Single-residue replacements in an antibody Fv modelled against the LET-99 DEP domain

The target was the DEP domain of the Caenorhabditis elegans protein LET-99.

Target sequence: FRSNLSLKTNRRGLATAENSFSGKEAVDFLMIEMPRIIPNNVPERDKMQKFLEFMMDMNVISEAFPKKVKQRRPFSESRIYLFMK

Starting Fv: VH: EVQLVESGGGLVQPGGSLRLSCAASGFTSSNSIYNWVRQAPGKGLEWVGEIKSLDGKVTTHYAESVKGRFTISRDDSKNSLYLQMNSLKTEDTAVYYCARLPVITPETVFSDNNKFPWGQGTTVTVSS VL: DIVMTQTPLSLSVTPGQPASISCKSSQSLEDDDGENLLNWVLQKPGQSPQRLIYEADERDSGVPDRFSGSGSGTDFTLKISRVEAEDVGVYYCMQSYKGITFGQGTKLEIK

Predicted structure:
Amino acid sequence: FRSNLSLKTNRRGLATAENSFSGKEAVDFLMIEMPRIIPNNVPERDKMQKFLEFMMDMNVISEAFPKKVKQRRPFSESRIYLFMK
Amino acid sequence: EVQLVESGGGLVQPGGSLRLSCAASGFTSSNSIYNWVRQAPGKGLEWVGEIKSLDGKVTTHYAESVKGRFTISRDDSKNSLYLQMNSLKTEDTAVYYCARLPVITPETVFSDNNKFPWGQGTTVTVSS
Amino acid sequence: DIVMTQTPLSLSVTPGQPASISCKSSQSLEDDDGENLLNWVLQKPGQSPQRLIYEADERDSGVPDRFSGSGSGTDFTLKISRVEAEDVGVYYCMQSYKGITFGQGTKLEIK
């Protein structure tokens, strides 16, 4: 997943995030790759979103532009993410 | 910490040219977005233009009031930003600031590094 | 082009009293993620501008909690709960949704 997803520099307002990806790009990637990894699996966007939510819970990915006044937000295809170490 | 220092201001006659510099330090990324902002004496802040260098692509955008007369460029070897001002007019008289947009990485996303640094400004006076 | 309109343009406040500045944009500053890309900038006398608030309500590091931002869409407000002498300067709203555009500024003075 990490090594095959195309990363770029993304901007929101007055900030940029290097080596980042959109939630939509991540879901689109998983929709293509999961059937190849798990034969006879019919991928659904909501299940791919839940998998990415789990990756956030495990601190594998994180929002690039978090909202400090709120607790961590759930995964969204409209947001930008970073791979964490 | 990112630091920006403008220089190159001075007195110039209408129709003349001047090049401002912005020396930048305190960062390691080649990705950057810089803005020039000016302030005429006794007036508010006015955006002048931006240079965006992201993933090897460089683009510039300018306020309509300076388009065709001003050019923003950069020299990565010197970590420097330039504003070339040609065909200067008296209404270009202002203090000129450079500003750099913050760059977010996994190491900085939860730290207090989301600053928007501005330089101290350099004064341009266009007068006969 | 997005036009930013501030009111009032000048404000004189007794120390310890609240102050409020309004900013209206000619179009919504809300991005696809529901974040409002509106900033507040203070320029103290003789100093460079400094950002106080980003994304409508996020305080920058080191900004006292007596400063608060609110609003969404086209209507935004900066509030200072108890004005202090060090708060004197010109306050600008600044949109960062499409390029950068400043409001006219609001000069805050101590009465």

The site comprised the strands and loops of target K8 to E18, together with parts of S62 to K85 bearing hydrophobic (F65, L82, M84) and basic (K67, K68, R73, R79) side chains. Numbering is sequential along each chain and follows no antibody scheme. All structures and outcomes below were computed rather than measured, and remain plausible but untested predictions.

1. Heavy-chain T105K, in CDR-H3, reduced predicted binding relative to the starting Fv. The threonine had only grazed target E18 and L82, whereas the lysine lay against E18 without forming a salt bridge. Nearby CDR-H3 residues lost contact with target T16, P66 and M84, suggesting that the longer side chain unsettled the loop.

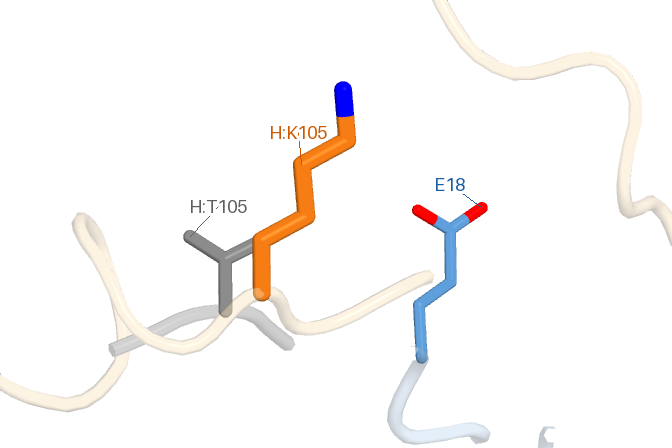
Heavy-chain T105K beside target E18, with the old side chain in gray, the new one in orange and the target in blue. Dashes in these pictures mark polar contacts in a single prediction; the text follows the consensus of the predictions, so the two can differ.

2. Heavy-chain P106I, in CDR-H3, left predicted binding unchanged. Isoleucine rested against target L82 and M84 as proline had, so the larger hydrophobic group appeared to add nothing. Proline was retained.

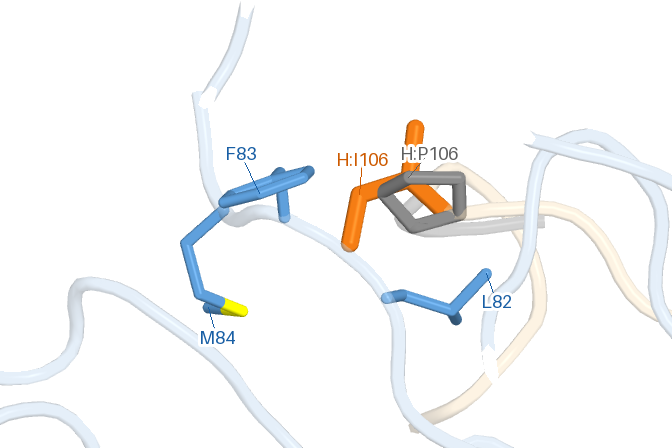
Heavy-chain P106I with target L82, F83 and M84.

3. With heavy-chain V109I, in CDR-H3, the design was expected to be a weaker binder. Valine had contacted target A64, P66 and L82; isoleucine lost P66, and other heavy-chain contacts with target T9 and T16 lapsed. This patch may have had little room for an extra carbon.

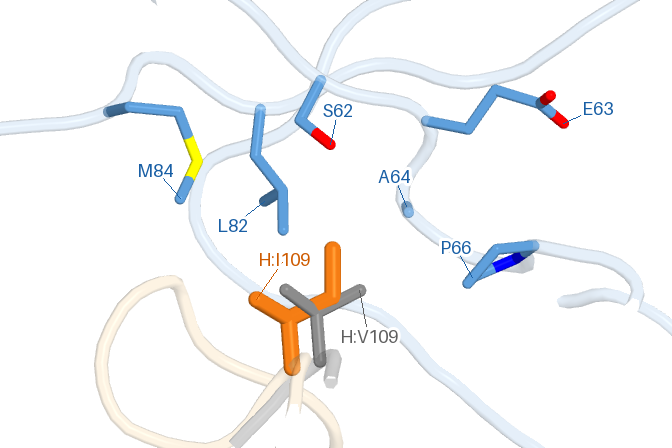
Heavy-chain V109I near target A64, P66 and L82.

4. Heavy-chain P106A slightly improved predicted binding and was carried forward. Alanine only brushed target L82, F83 and M84, giving up proline's closer contact with L82 and M84. Since isoleucine had been neutral, small size may have mattered more than removal of the proline ring, although no new contact explained the gain.

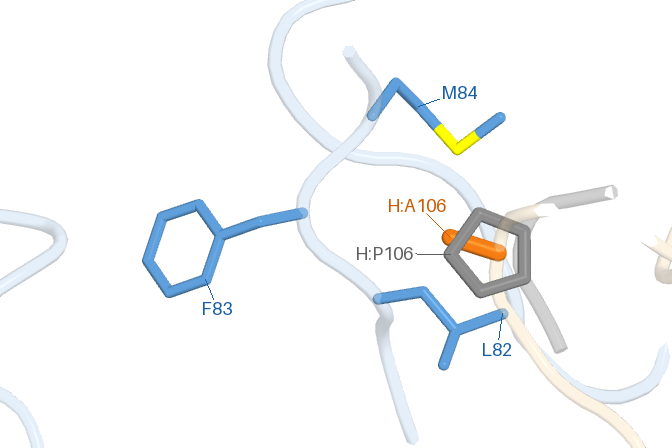
Heavy-chain P106A with target L82, F83 and M84.

5. Heavy-chain L101G, in CDR-H3, had a large positive predicted effect and joined P106A in the best design so far. Leucine had lain against target L14, which glycine scarcely reached. Heavy-chain P102 regained contact with L14 but lost a hydrogen bond to target T16, which now met heavy-chain L54 and hydrogen-bonded to the backbone of heavy-chain N31. Less bulk, or glycine's greater backbone freedom, may have let the loops settle more comfortably around this strand.

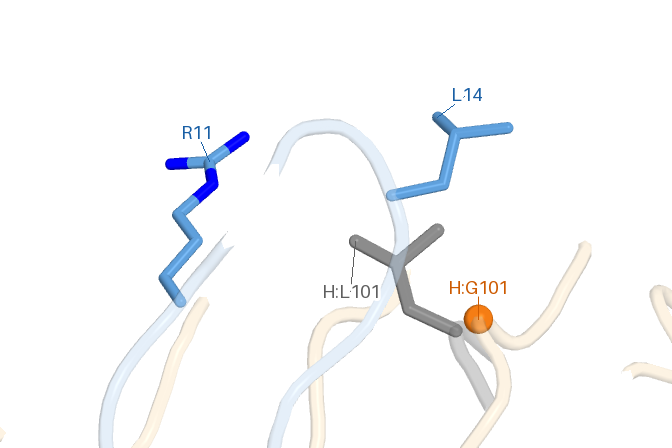
Heavy-chain L101G with target R11 and L14.

6. Light-chain D33Y, in CDR-L1, made no appreciable difference to predicted binding and was not kept. Aspartate had formed a salt bridge with target R12 and touched R79. Tyrosine spread across target R12, F65, R79 and I80, with hydrogen bonds to R79 and the I80 backbone. The broader contact perhaps only compensated for the lost charge pair.

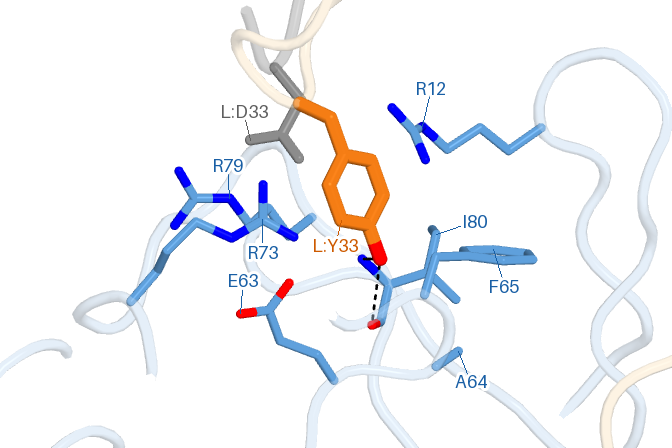
Light-chain D33Y among target R12, F65, R79 and I80.

7. For light-chain L37Q, in CDR-L1, the predicted effect was neutral, and leucine stayed. The side chain's contact moved from target R12 to G13. Light-chain D31 and E55 lost their salt bridges to R12, possibly offset by new hydrogen bonds to target K68 and S78.

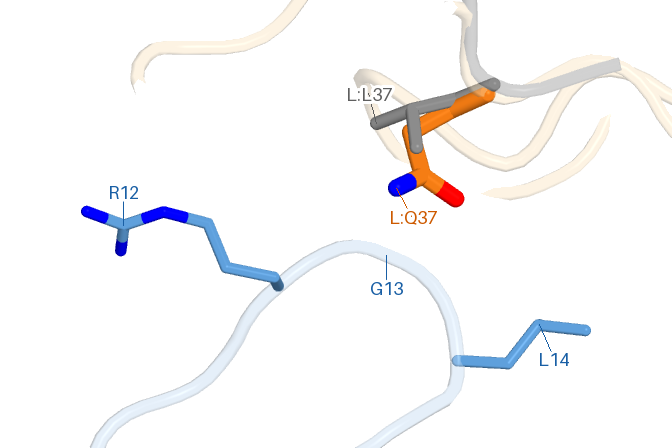
Light-chain L37Q with target R12, G13 and L14.

8. Heavy-chain S53N, in CDR-H2, was expected to give a slightly stronger binder and was added to the best design so far. Neither serine nor asparagine touched the target consistently, and heavy-chain L54 lost contact with target T16. The contacts did not explain the improvement.

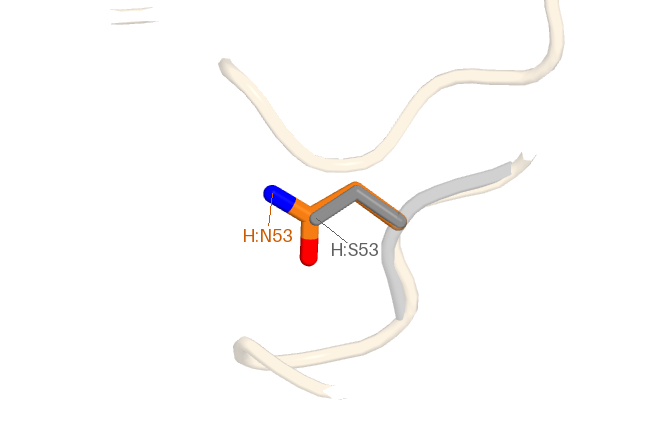
Heavy-chain S53N, with no target residue near enough to be drawn.

9. After light-chain E55Y, in CDR-L2, predicted binding was unchanged, and glutamate was retained. Tyrosine gave up the salt bridges to target R12 and K67, but kept the backbone hydrogen bond to K67 and leaned against that residue. Other light-chain acids still paired with both basic residues, which may have cushioned the loss.

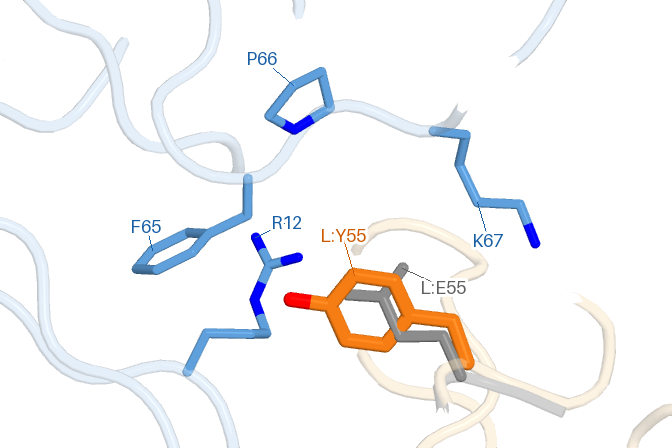
Light-chain E55Y with target R12, F65, P66 and K67.

10. Heavy-chain N31E, in CDR-H1, had a negative predicted effect. Asparagine had hydrogen-bonded to target T9 and E18 and, through its backbone, to T16. Glutamate kept the T9 bond, lost that to T16 and bonded to E18 only through its backbone; heavy-chain S29 also lost its bond to E18. Placing a carboxylate beside E18, where an amide could donate a hydrogen bond, was the likely cost.

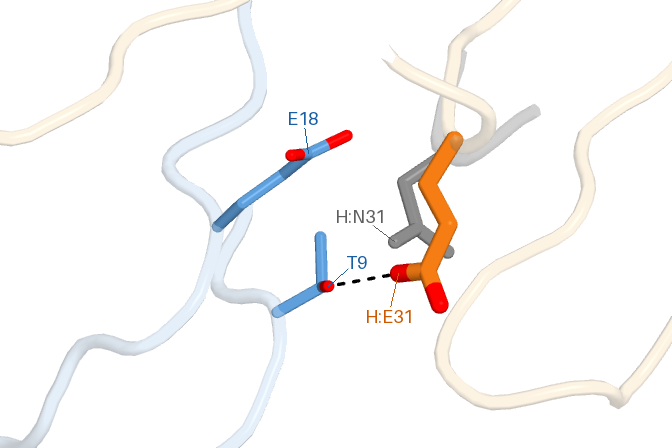
Heavy-chain N31E with target T9 and E18.

11. Heavy-chain S29R, in CDR-H1, reduced predicted binding. Serine's hydrogen bond to target E18 became a salt bridge, while heavy-chain K52 and F110 lost their packing against target R11 and S62, respectively. A small polar group apparently suited this position better than a long one, even with complementary charge.

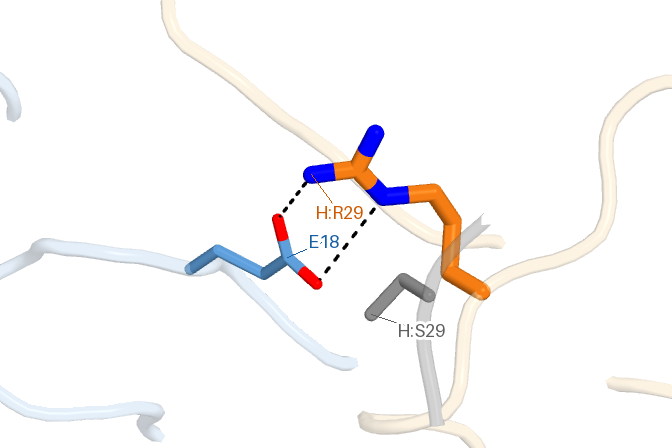
Heavy-chain S29R beside target E18.

12. The design with heavy-chain I104L, in CDR-H3, was expected to be a slightly weaker binder. Leucine preserved the main-chain hydrogen bonds with target T16 and E18 and the contact with F65, but no longer met A17. Isoleucine's beta-branched shape, which favors an extended backbone, may have fitted this strand better.

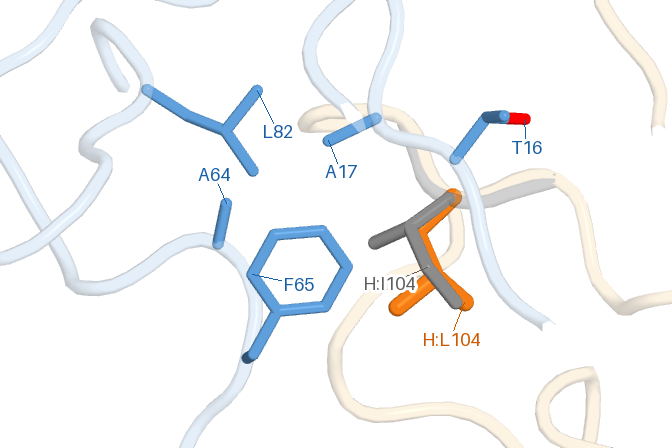
Heavy-chain I104L near target T16, A17 and F65.

13. Heavy-chain P102A, in CDR-H3, left predicted binding about the same and was not adopted. Proline's contacts with target L14 and A15 disappeared, but the main-chain hydrogen bond with T16 persisted, suggesting that the backbone mattered more than the ring.

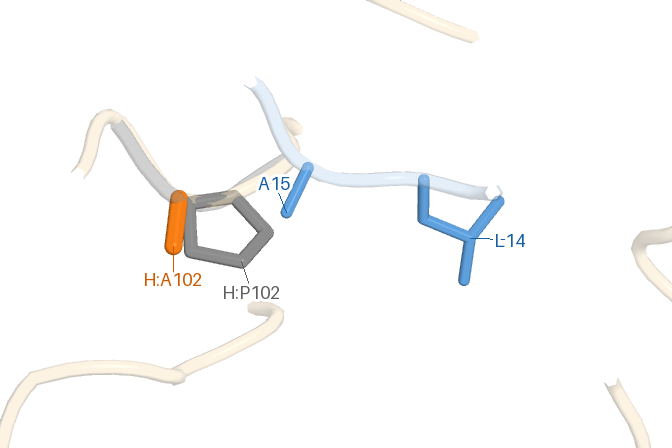
Heavy-chain P102A with target L14 and A15.

14. The predicted effect of heavy-chain I33L, in CDR-H1, was neutral, so isoleucine remained. Leucine kept the contact with target R11 but not that with T16. Heavy-chain L54 reached T16 instead, and heavy-chain E107 formed a salt bridge with target K85, possibly balancing the losses.

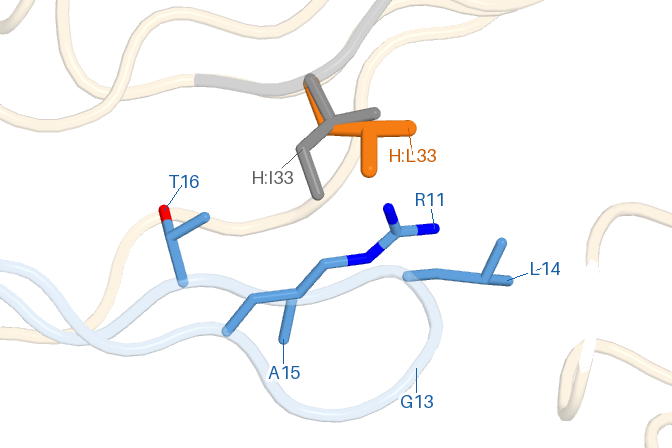
Heavy-chain I33L near target R11, L14 and T16.

15. Heavy-chain P102R did not appreciably alter predicted binding and was not kept. Like alanine, arginine lost the contacts with target L14 and A15 while preserving the main-chain bond to T16. Tolerance of such different side chains again pointed to a backbone role.

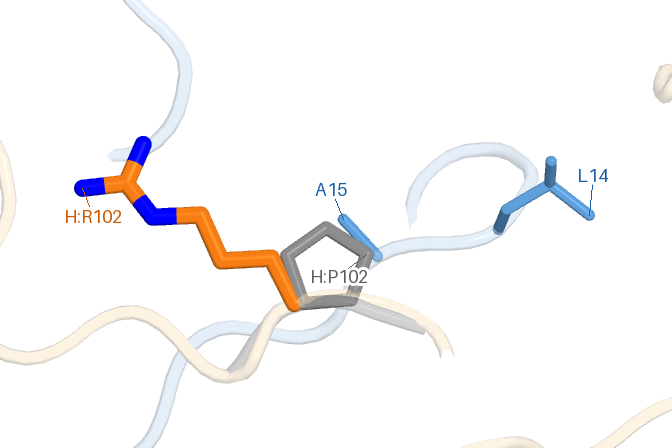
Heavy-chain P102R with target L14 and A15.

16. With heavy-chain S32A, in CDR-H1, predicted binding was unchanged, and serine was retained. Both residues made only marginal contact with target T16, so the hydroxyl probably contributed little to the interface.

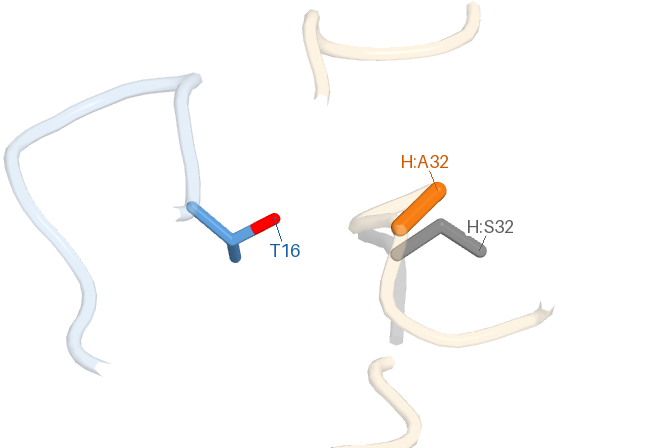
Heavy-chain S32A beside target T16.

17. Heavy-chain K52E, in CDR-H2, had a neutral predicted effect and was not carried forward. Lysine had placed its positive charge against target R11, whereas glutamate formed a salt bridge with it. The benefit may have been limited because heavy-chain E50 already paired with R11, or cancelled by lost packing against target K8, T9 and L14.

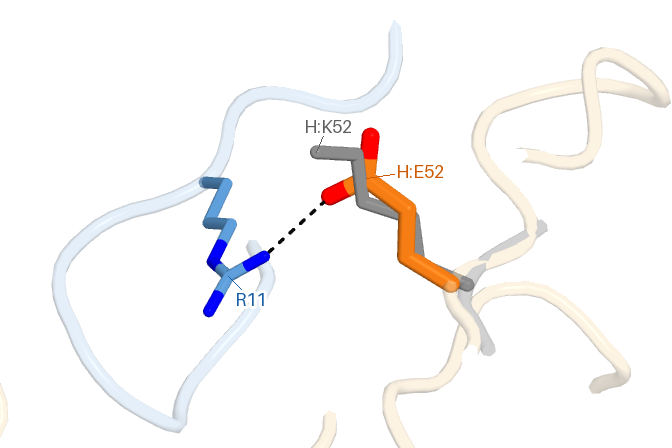
Heavy-chain K52E beside target R11.

The best design overall carried heavy-chain S53N/L101G/P106A and the original light chain. It was expected to be a much stronger binder than the starting Fv, and its interface was modelled with confidence.

Final Fv: VH: EVQLVESGGGLVQPGGSLRLSCAASGFTSSNSIYNWVRQAPGKGLEWVGEIKNLDGKVTTHYAESVKGRFTISRDDSKNSLYLQMNSLKTEDTAVYYCARGPVITAETVFSDNNKFPWGQGTTVTVSS VL: DIVMTQTPLSLSVTPGQPASISCKSSQSLEDDDGENLLNWVLQKPGQSPQRLIYEADERDSGVPDRFSGSGSGTDFTLKISRVEAEDVGVYYCMQSYKGITFGQGTKLEIK

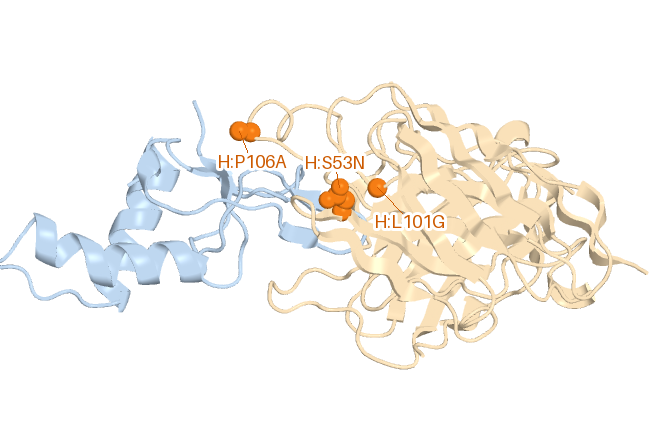
The final complex, with the target in pale blue, the Fv in pale orange and side chains differing from the start as orange spheres.

For this target, the predictions favored a CDR-H3 whose backbone paired with target T16 and E18 through heavy-chain positions 102 and 104. Position 102 accepted proline, alanine or arginine, while 104 slightly preferred isoleucine to leucine against target A17 and F65. Small residues were favored nearby, strongly so for glycine at heavy-chain 101 and slightly for alanine at 106, and valine at 109 suited target A64, P66 and L82. Short, neutral hydrogen-bonding side chains at heavy-chain 29 and 31 suited target E18; asparagine at heavy-chain 53 helped slightly without a steady contact.

Heavy-chain F116 and light-chain M94, S96 and I100 surrounded target L14. Acidic residues in CDR-L1 and CDR-L2 faced target R12, K67 and R73, although light-chain 33 and 55 each tolerated tyrosine. The predictions disfavored long charged side chains of either sign near target E18 (heavy-chain R29, E31 or K105) and the bulkier isoleucine at heavy-chain 109, and a new salt bridge or broader contact was not in itself enough to improve predicted binding.